Side-chain swaps in a nanobody against a Hydrogenobacter nucleotidyltransferase domain-containing protein

The starting design was a 120-residue nanobody that sat across helices and strands of its target, a nucleotidyltransferase domain-containing protein from an unclassified Hydrogenobacter, possibly represented by one domain. All structures and binding effects reported here were predicted by computation, not measured.

Target sequence: MRAIISCNGAKLIYIRKDELLSFLKDLAESMKSELEGVSEVYLFGSLAKGEERGLSDVDLLVVVREKLDRSNFWKVYREIFNFVADRLKMDFDLVVVEESKKEETLRRLGAYLLISKT

Starting nanobody: EVQLVESGGGLVQPGGSLRLSCAASGFTLSGYRMAWFRQAPGKEREFVAESYYLGQRLYGASVVGRFTMSRDDSKNTVYLQMNSLRAEDTAVYYCAAALYDSDGYDYEYWGQGTLVTVSS

The two are predicted to dock like this:
């Protein structure tokens, strides 16, 4: 059972964990379809570990095909952030990594769940 | 006059923790994206974390899982909790602010920075 959120500043809506996970999987697939550079989306943190309590944050790791450098970092990051923020009206953390840094990042995060289709 | 004043930097051993604060004056945090950047000697400024007004947070890959950004609009202050510090975290840490709907990736206001040194 998950707690959160209204879209207008009042936090009155509760979402079941399985409904939230289903929504996040759909969001991940929409992201891959609409943002060409996205290859995978992972959930990490408390939801991935099954340790959520009430107003748990959603923690997302988005893997992109494009090599990230200073010239494109902000454009890529902002595009993904805005996509998620427009659709997910609750607290979330976002991390974006290129494919070559995926395995190192996942190791640091520990528990994670691939939520995009393979 | 707008000011961002960082504090909480210092010398710490690897594996240690520090909490940075950034007190804002001359504007209220509401409506602003607040961010932390860092710059090590001889390197370009690196993004660390950003906090959007509804609790969305962006983290750089190098700090995710170790650093936590938070904001307290009632105190007009943002924080960066830094855990599991490493030598490569040594840098001057800067607080920055931009309007949430600003066009650019540029931050309008910047602090003077606070030095964090991680050394054994």
């Amino acid at each position: 059972m998950r707690a959160i959120i209204s879209c207008n500043g009042a936090k009155l809506i509760y979402i079941r964990k399985d409904e939230l996970l289903s929504f996040l999987k759909d969001l991940a697939e929409s992201m891959k379809s609409e943002l060409e550079g996205v290859s995978e989306v992972y959930l990490f943190g408390s939801l991935a570990k099954g340790e959520e309590r009430g107003l748990s944050d959603v923690d997302l790791l988005v893997v992109v095909r494009e090599k990230l450098d200073r010239s494109n970092f902000w454009k890529v990051y902002r595009e993904i952030f805005n996509f998620v923020a427009d659709r997910l009206k609750m607290d979330f953390d976002l991390v974006v990594v290129e494919e070559s840094k995926k395995e190192e990042t996942l190791r640091r995060l520990g528990a994670y769940l691939l939520i995009s289709k393979t | 006059e707008v000011q961002l004043v960082e504090s909480g930097g210092g010398l710490v051993q690897p594996g240690g923790s520090l909490r940075l604060s950034c007190a804002a004056s001359g504007f209220t945090l509401s409506g602003y994206r607040m961010a932390w950047f860092r710059q090590a000697p001889g390197k370009e400024r690196e993004f660390v974390a950003e906090s959007y007004y509804l609790g969305q947070r962006l983290y750089g890959a190098s700090v995710v899982g170790r650093f936590t950004m938070s904001r307290d609009d009632s105190k007009n202050t943002v924080y960066l909790q830094m855990n599991s510090l490493r030598a490569e975290d040594t840098a001057v840490y800067y607080c920055a602010a931009a309007l949430y709907d600003s066009d650019g990736y540029d931050y309008e206001y910047w602090g003077q920075g606070t030095l964090v040194t991680v050394s054994s």

Residues are numbered sequentially along each chain, not by an antibody scheme. The binder's CDR2 loop ran alongside a target strand, making backbone hydrogen bonds to Phe92 and Leu94, while its side chains reached the target's helical Tyr77, Arg78 and Phe81. Framework and CDR3 aromatics surrounded target Trp74. Each variant carried one or more swaps in the binder and was compared with the parent sequence, the best design up to that point.

The first variant combined Tyr52→Met, Leu58→Phe and Tyr59→Leu. Tyr52 had rested on target Phe81, Leu58 on Tyr77 and Phe81, and Tyr59 on Asp93, with hydrogen bonds to Tyr77 and Leu94. The predicted interaction lost much of its strength, and no reliable pose emerged. Reshaping so much of CDR2 may have spoiled its fit, but no single swap could be blamed.

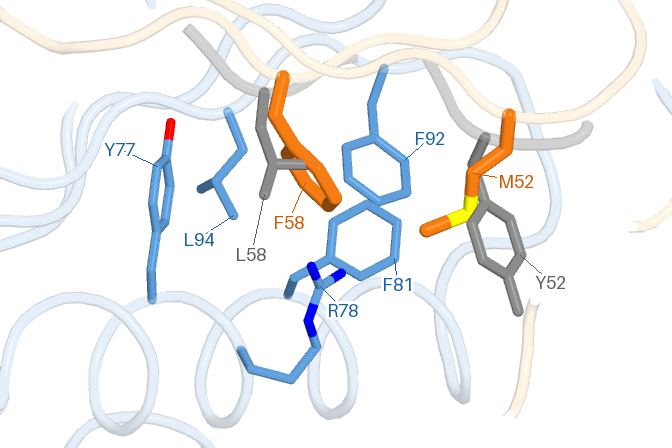
Leu58→Phe and Tyr52→Met overlaid on the parent pose near target Tyr77 and Phe81, with old side chains gray, new ones orange and target residues blue. Dashes in these pictures mark polar contacts in a single prediction; some don't hold up in repeat predictions, and the text doesn't count them.

Gln56→Lys replaced a residue lying against target Phe81 and Phe92. The prediction was a large gain in affinity, and this variant became the parent sequence. Lysine kept those contacts and reached target Ala85, while binder Gly55 gained a backbone hydrogen bond to Phe92. No new salt bridge appeared, so the benefit probably came from lysine's long aliphatic stem and better strand pairing.

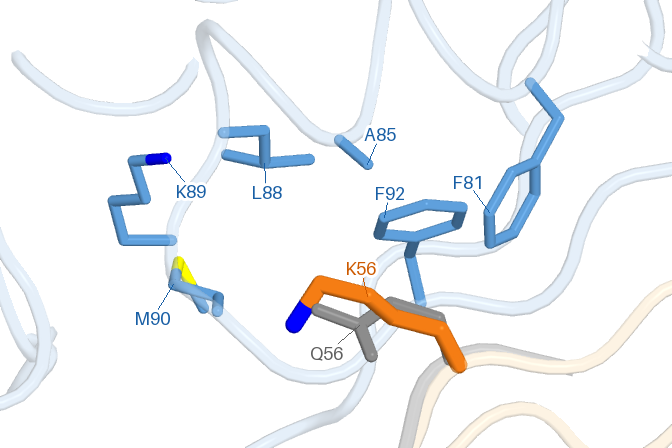
Gln56→Lys among target Phe81, Ala85 and Phe92.

Tyr52→Trp, Lys56→Tyr and Arg57→Val came together. Tyr52 and Lys56 had shared target Phe81, and Arg57 had formed salt bridges with target Asp57 and Asp93. The swaps made the modelled binder far less sticky, with no dependable placement. Lost charge pairing and crowding by larger rings were both plausible causes.

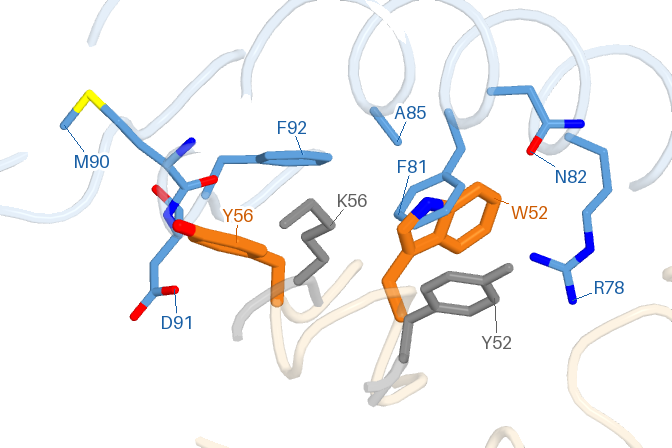
Lys56→Tyr and Tyr52→Trp overlaid on the parent pose near target Phe81, Ala85 and Phe92.

Leu29→Ile altered a CDR1 residue with no persistent target contact. The computed interaction kept about the same strength, and the parent sequence was retained. Isoleucine also stayed clear of the target, consistent with a conservative change outside the interface.

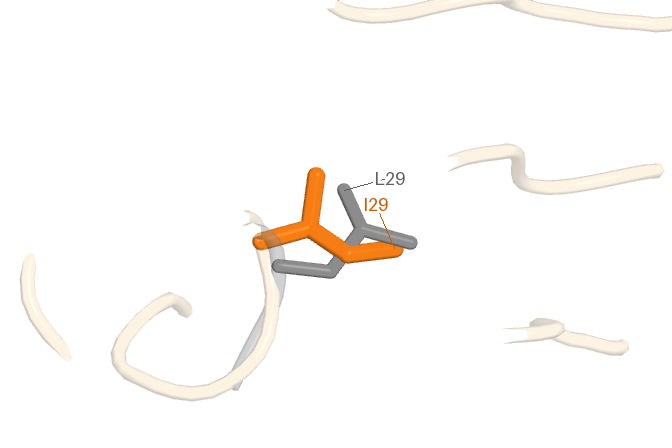
Leu29→Ile, with no target residue near enough to draw.

Glu50→Val changed the salt-bridge partner of target Arg78. A large loss of affinity was predicted, and the pose became uncertain. Valine cannot pair with arginine, so the swap probably left Arg78 uncompensated beside the binder's own positive Arg33.

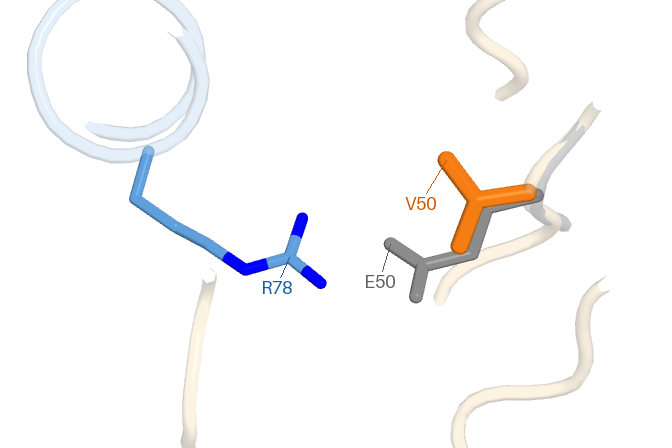
Glu50→Val overlaid on the parent pose beside target Arg78.

Arg33→Trp was paired with Lys56→Leu. Arg33 had lain against target Arg78 despite their like charges, and Lys56 against Phe81, Ala85 and Phe92. The binder was predicted to hold far less tightly and found no clear docking position. Any relief of repulsion was apparently outweighed, perhaps by tryptophan's bulk or leucine's shorter reach.

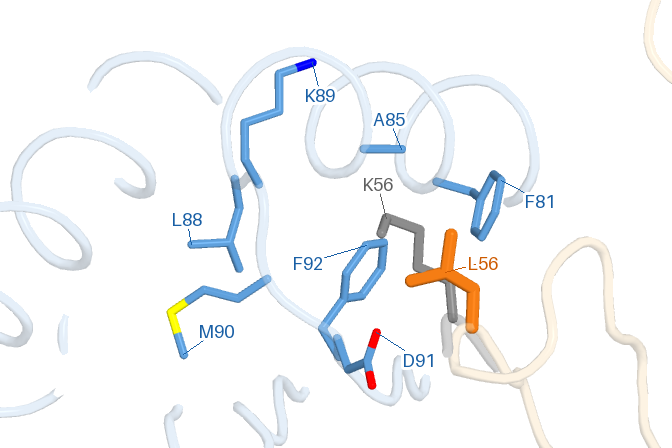
Lys56→Leu near target Phe81, Ala85 and Phe92.

Leu54→Asp accompanied Lys56→Tyr. Leu54 had only grazed target Asp91, whereas Lys56 occupied the patch between Phe81 and Phe92. The modelled interaction was much weaker and lacked a reliable pose. Aspartate may have repelled Asp91, or tyrosine may have fitted poorly; the variant did not separate these effects.

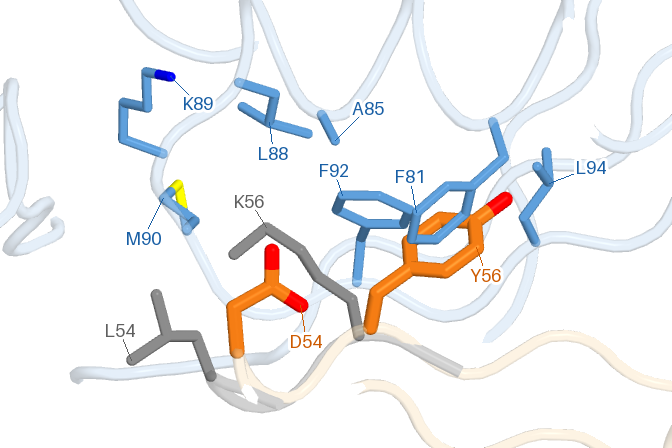
Lys56→Tyr and Leu54→Asp overlaid on the parent pose near target Phe81, Ala85 and Phe92.

Leu58→Phe was next tested alone, at the position touching target Tyr77 and Phe81. Predicted affinity fell sharply. The ring contacted target Phe73, Tyr77, Leu94, Val95 and Val96 but no longer Phe81. Binder Glu50 gained a hydrogen bond to Tyr77, while binder Tyr59 lost its backbone bond to that residue. The larger side chain seemed to rearrange a well-fitted site, and its broader contact did not compensate.

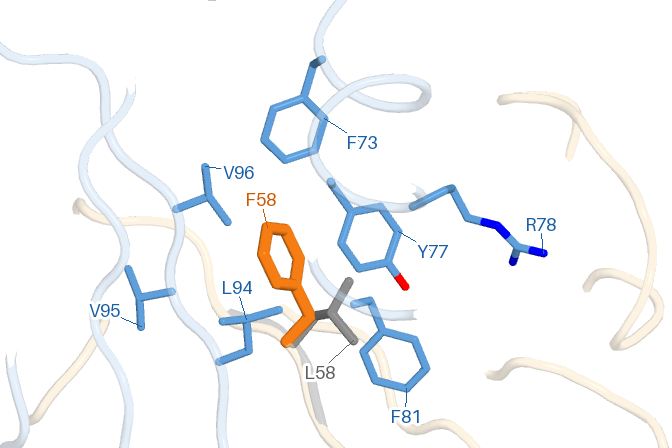
Leu58→Phe among target Phe73, Tyr77, Phe81 and Leu94.

Lys56→Asn shortened the side chain spanning target Phe81, Ala85 and Phe92. This left the binder much less sticky in the model. Asparagine still touched both rings and hydrogen-bonded to the Phe92 backbone, but the Ala85 contact and binder Gly55's backbone bond disappeared. Both had arrived with lysine, supporting the inference that reach and loop geometry mattered here.

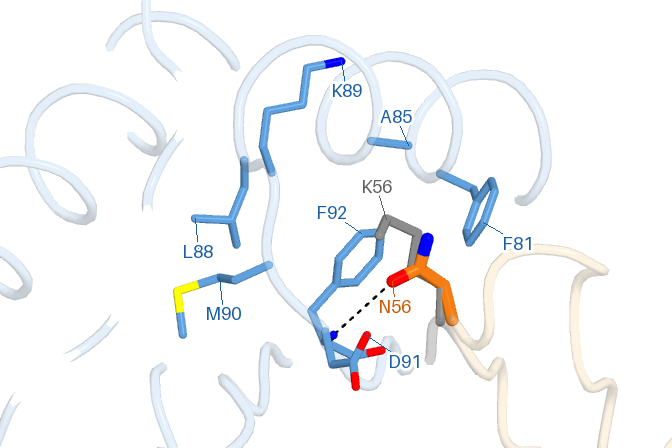
Lys56→Asn near target Phe81, Ala85 and Phe92.

Arg33→Asp and Tyr105→Ile changed residues resting on target Arg78 and Trp74, respectively. The interaction was computed to be far weaker, with no settled pose. Although aspartate offered Arg78 an opposite charge, losing arginine's packing or tyrosine's ring may have cost more.

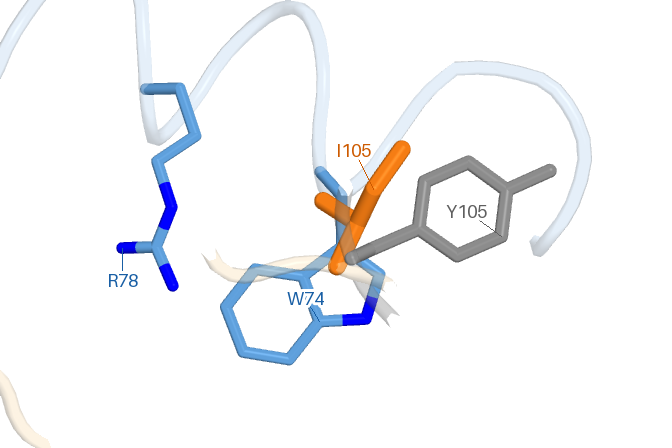
Tyr105→Ile overlaid on the parent pose near target Trp74 and Arg78.

Arg57→Glu reversed the charge facing target Asp57 and Asp93, at a residue whose backbone also bonded to Phe92 and Leu94. The expected result was a steep drop in affinity, and no trustworthy complex was obtained. Glutamate probably turned attraction into repulsion right where the backbones paired.

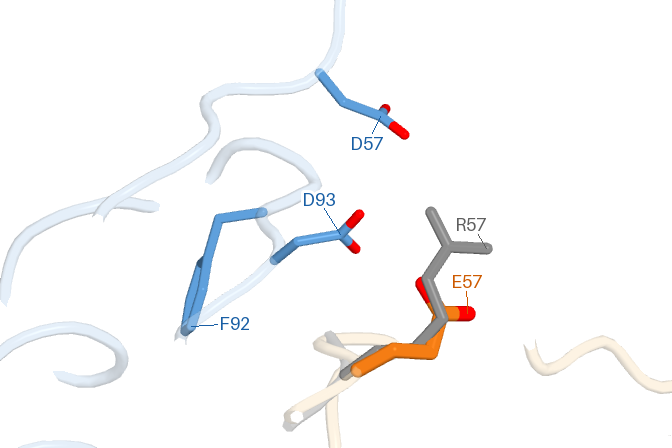
Arg57→Glu overlaid on the parent pose near target Asp57, Phe92 and Asp93.

Arg57→Gly and Leu58→Ala trimmed the side chains that met the target's aspartates and its Tyr77 and Phe81 rings. The modelled binder gripped far more weakly and had no well-defined position. Salt bridges and hydrophobic packing were removed together, and glycine may also have loosened the strand.

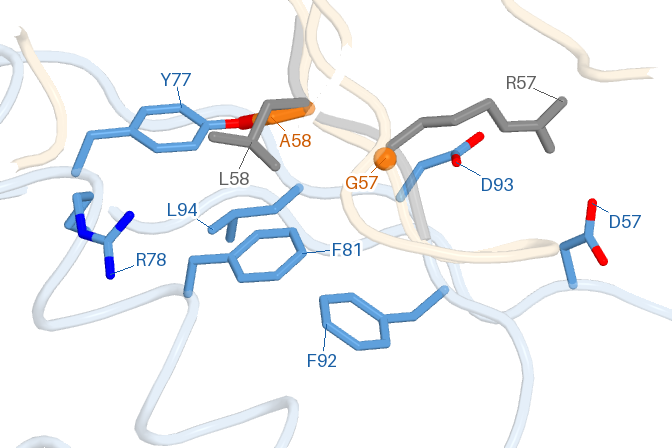
Arg57→Gly and Leu58→Ala near target Asp57, Tyr77, Phe81 and Asp93.

Lys56→Tyr was then combined with Tyr105→Phe and Tyr107→Phe. Lys56 had covered the target's Phe81 patch, both tyrosines had touched Trp74, and Tyr107 had hydrogen-bonded to Arg78. The predicted interaction weakened greatly, leaving the pose unresolved. The missing hydroxyls may have mattered. Every variant with Tyr56 had fared badly, which cast suspicion on that swap, although it was never isolated.

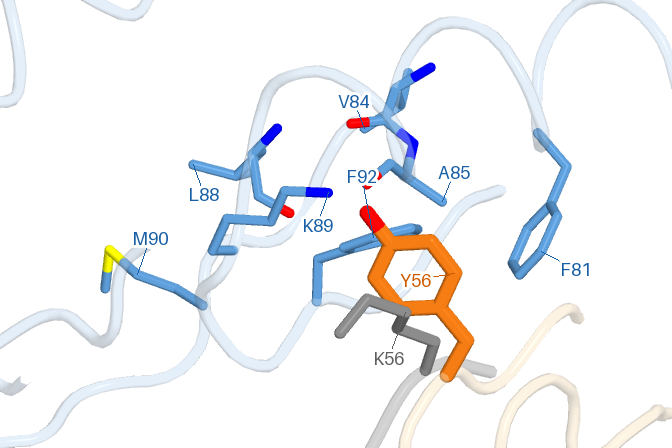
Lys56→Tyr overlaid on the parent pose near target Phe81, Ala85 and Phe92.

Leu54→Pro changed the residue that brushed target Asp91. The prediction showed no real difference in affinity, and the swap was not carried forward. Proline made the same marginal contact, suggesting that the loop tolerated its rigidity and gained little from leucine's side chain.

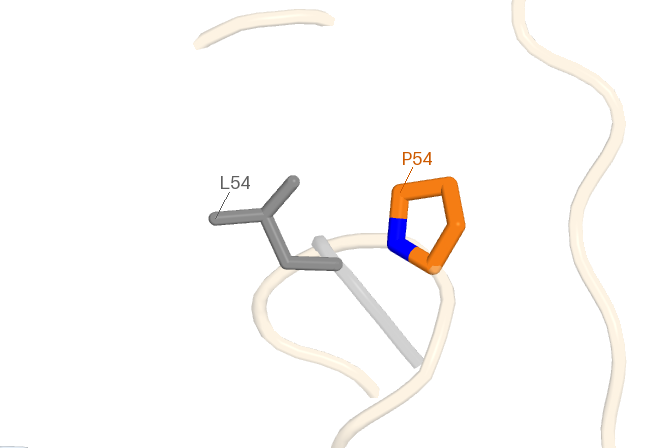
Leu54→Pro, with no target residue within drawing range.

Leu99→Ser and Gly104→Ser altered CDR3, where Leu99 had no lasting target contact and Gly104 only skimmed target Arg78. The pair made the binder stickier in the model, and the variant became the parent sequence. Neither serine touched the target consistently, so the contacts did not explain the gain. An effect on loop shape was possible.

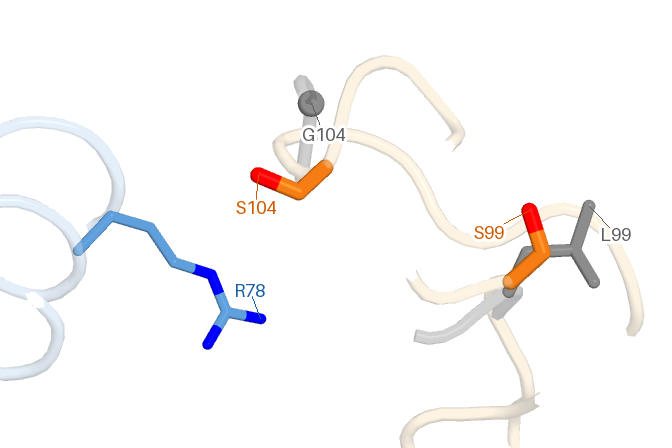
Gly104→Ser and Leu99→Ser, with target Arg78.

Tyr52→Leu, Ala98→Leu and Tyr100→Leu were introduced together. Tyr52 had rested on target Phe81, and the other two had made no regular contact. The predicted interaction gained strength, and all three swaps were kept. Leu52 stayed on Phe81, Leu98 lightly touched target Arg78, and Leu100 remained off the target. Elsewhere, binder Arg33 gained a hydrogen bond to target Asn82, Glu50 settled against Phe81, and the Ser104 backbone bonded to Arg78. The swaps may have let the loops sit closer to the helix, but none could be credited individually.

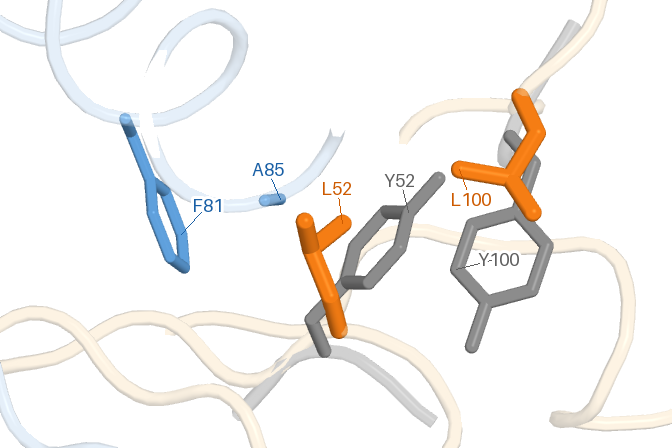
Tyr52→Leu and Tyr100→Leu, with target Phe81 and Ala85.

That variant was the best overall, carrying Tyr52→Leu, Gln56→Lys, Ala98→Leu, Leu99→Ser, Tyr100→Leu and Gly104→Ser. It had a confidently modelled interface and was predicted to bind far better than the starting design.

Final nanobody: EVQLVESGGGLVQPGGSLRLSCAASGFTLSGYRMAWFRQAPGKEREFVAESLYLGKRLYGASVVGRFTMSRDDSKNTVYLQMNSLRAEDTAVYYCAALSLDSDSYDYEYWGQGTLVTVSS

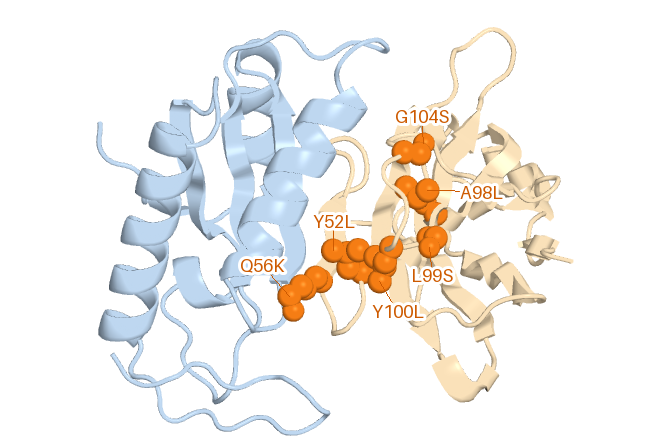
The whole final complex, with the target pale blue, the binder pale orange and side chains that differ from the start as orange spheres.

Against this target, the predictions favored a CDR2 backbone paired with target Phe92 and Leu94 through binder Gly55, Arg57 and Tyr59. Single swaps gave the clearest side-chain preferences: acidic Glu50 opposite target Arg78, basic Arg57 opposite Asp57 and Asp93, long, flexible Lys56 across Phe81, Ala85 and Phe92, and moderately sized Leu58 against Tyr77 and Phe81. The best design also kept binder Phe37, Phe47 and Tyr107 on target Trp74, Arg33 and Tyr105 beside Arg78, and Val64 on Phe44, Val95 and Leu109, though none was tested alone. Leucine at binder position 52 and the CDR3 swaps were favored only as groups, while positions 29 and 54 tolerated isoleucine and proline without benefit. The predictions argued against removing the negative charge at binder position 50, reversing the charge at 57, shortening 56 or enlarging 58 to phenylalanine, and, less conclusively, against tyrosine at 56.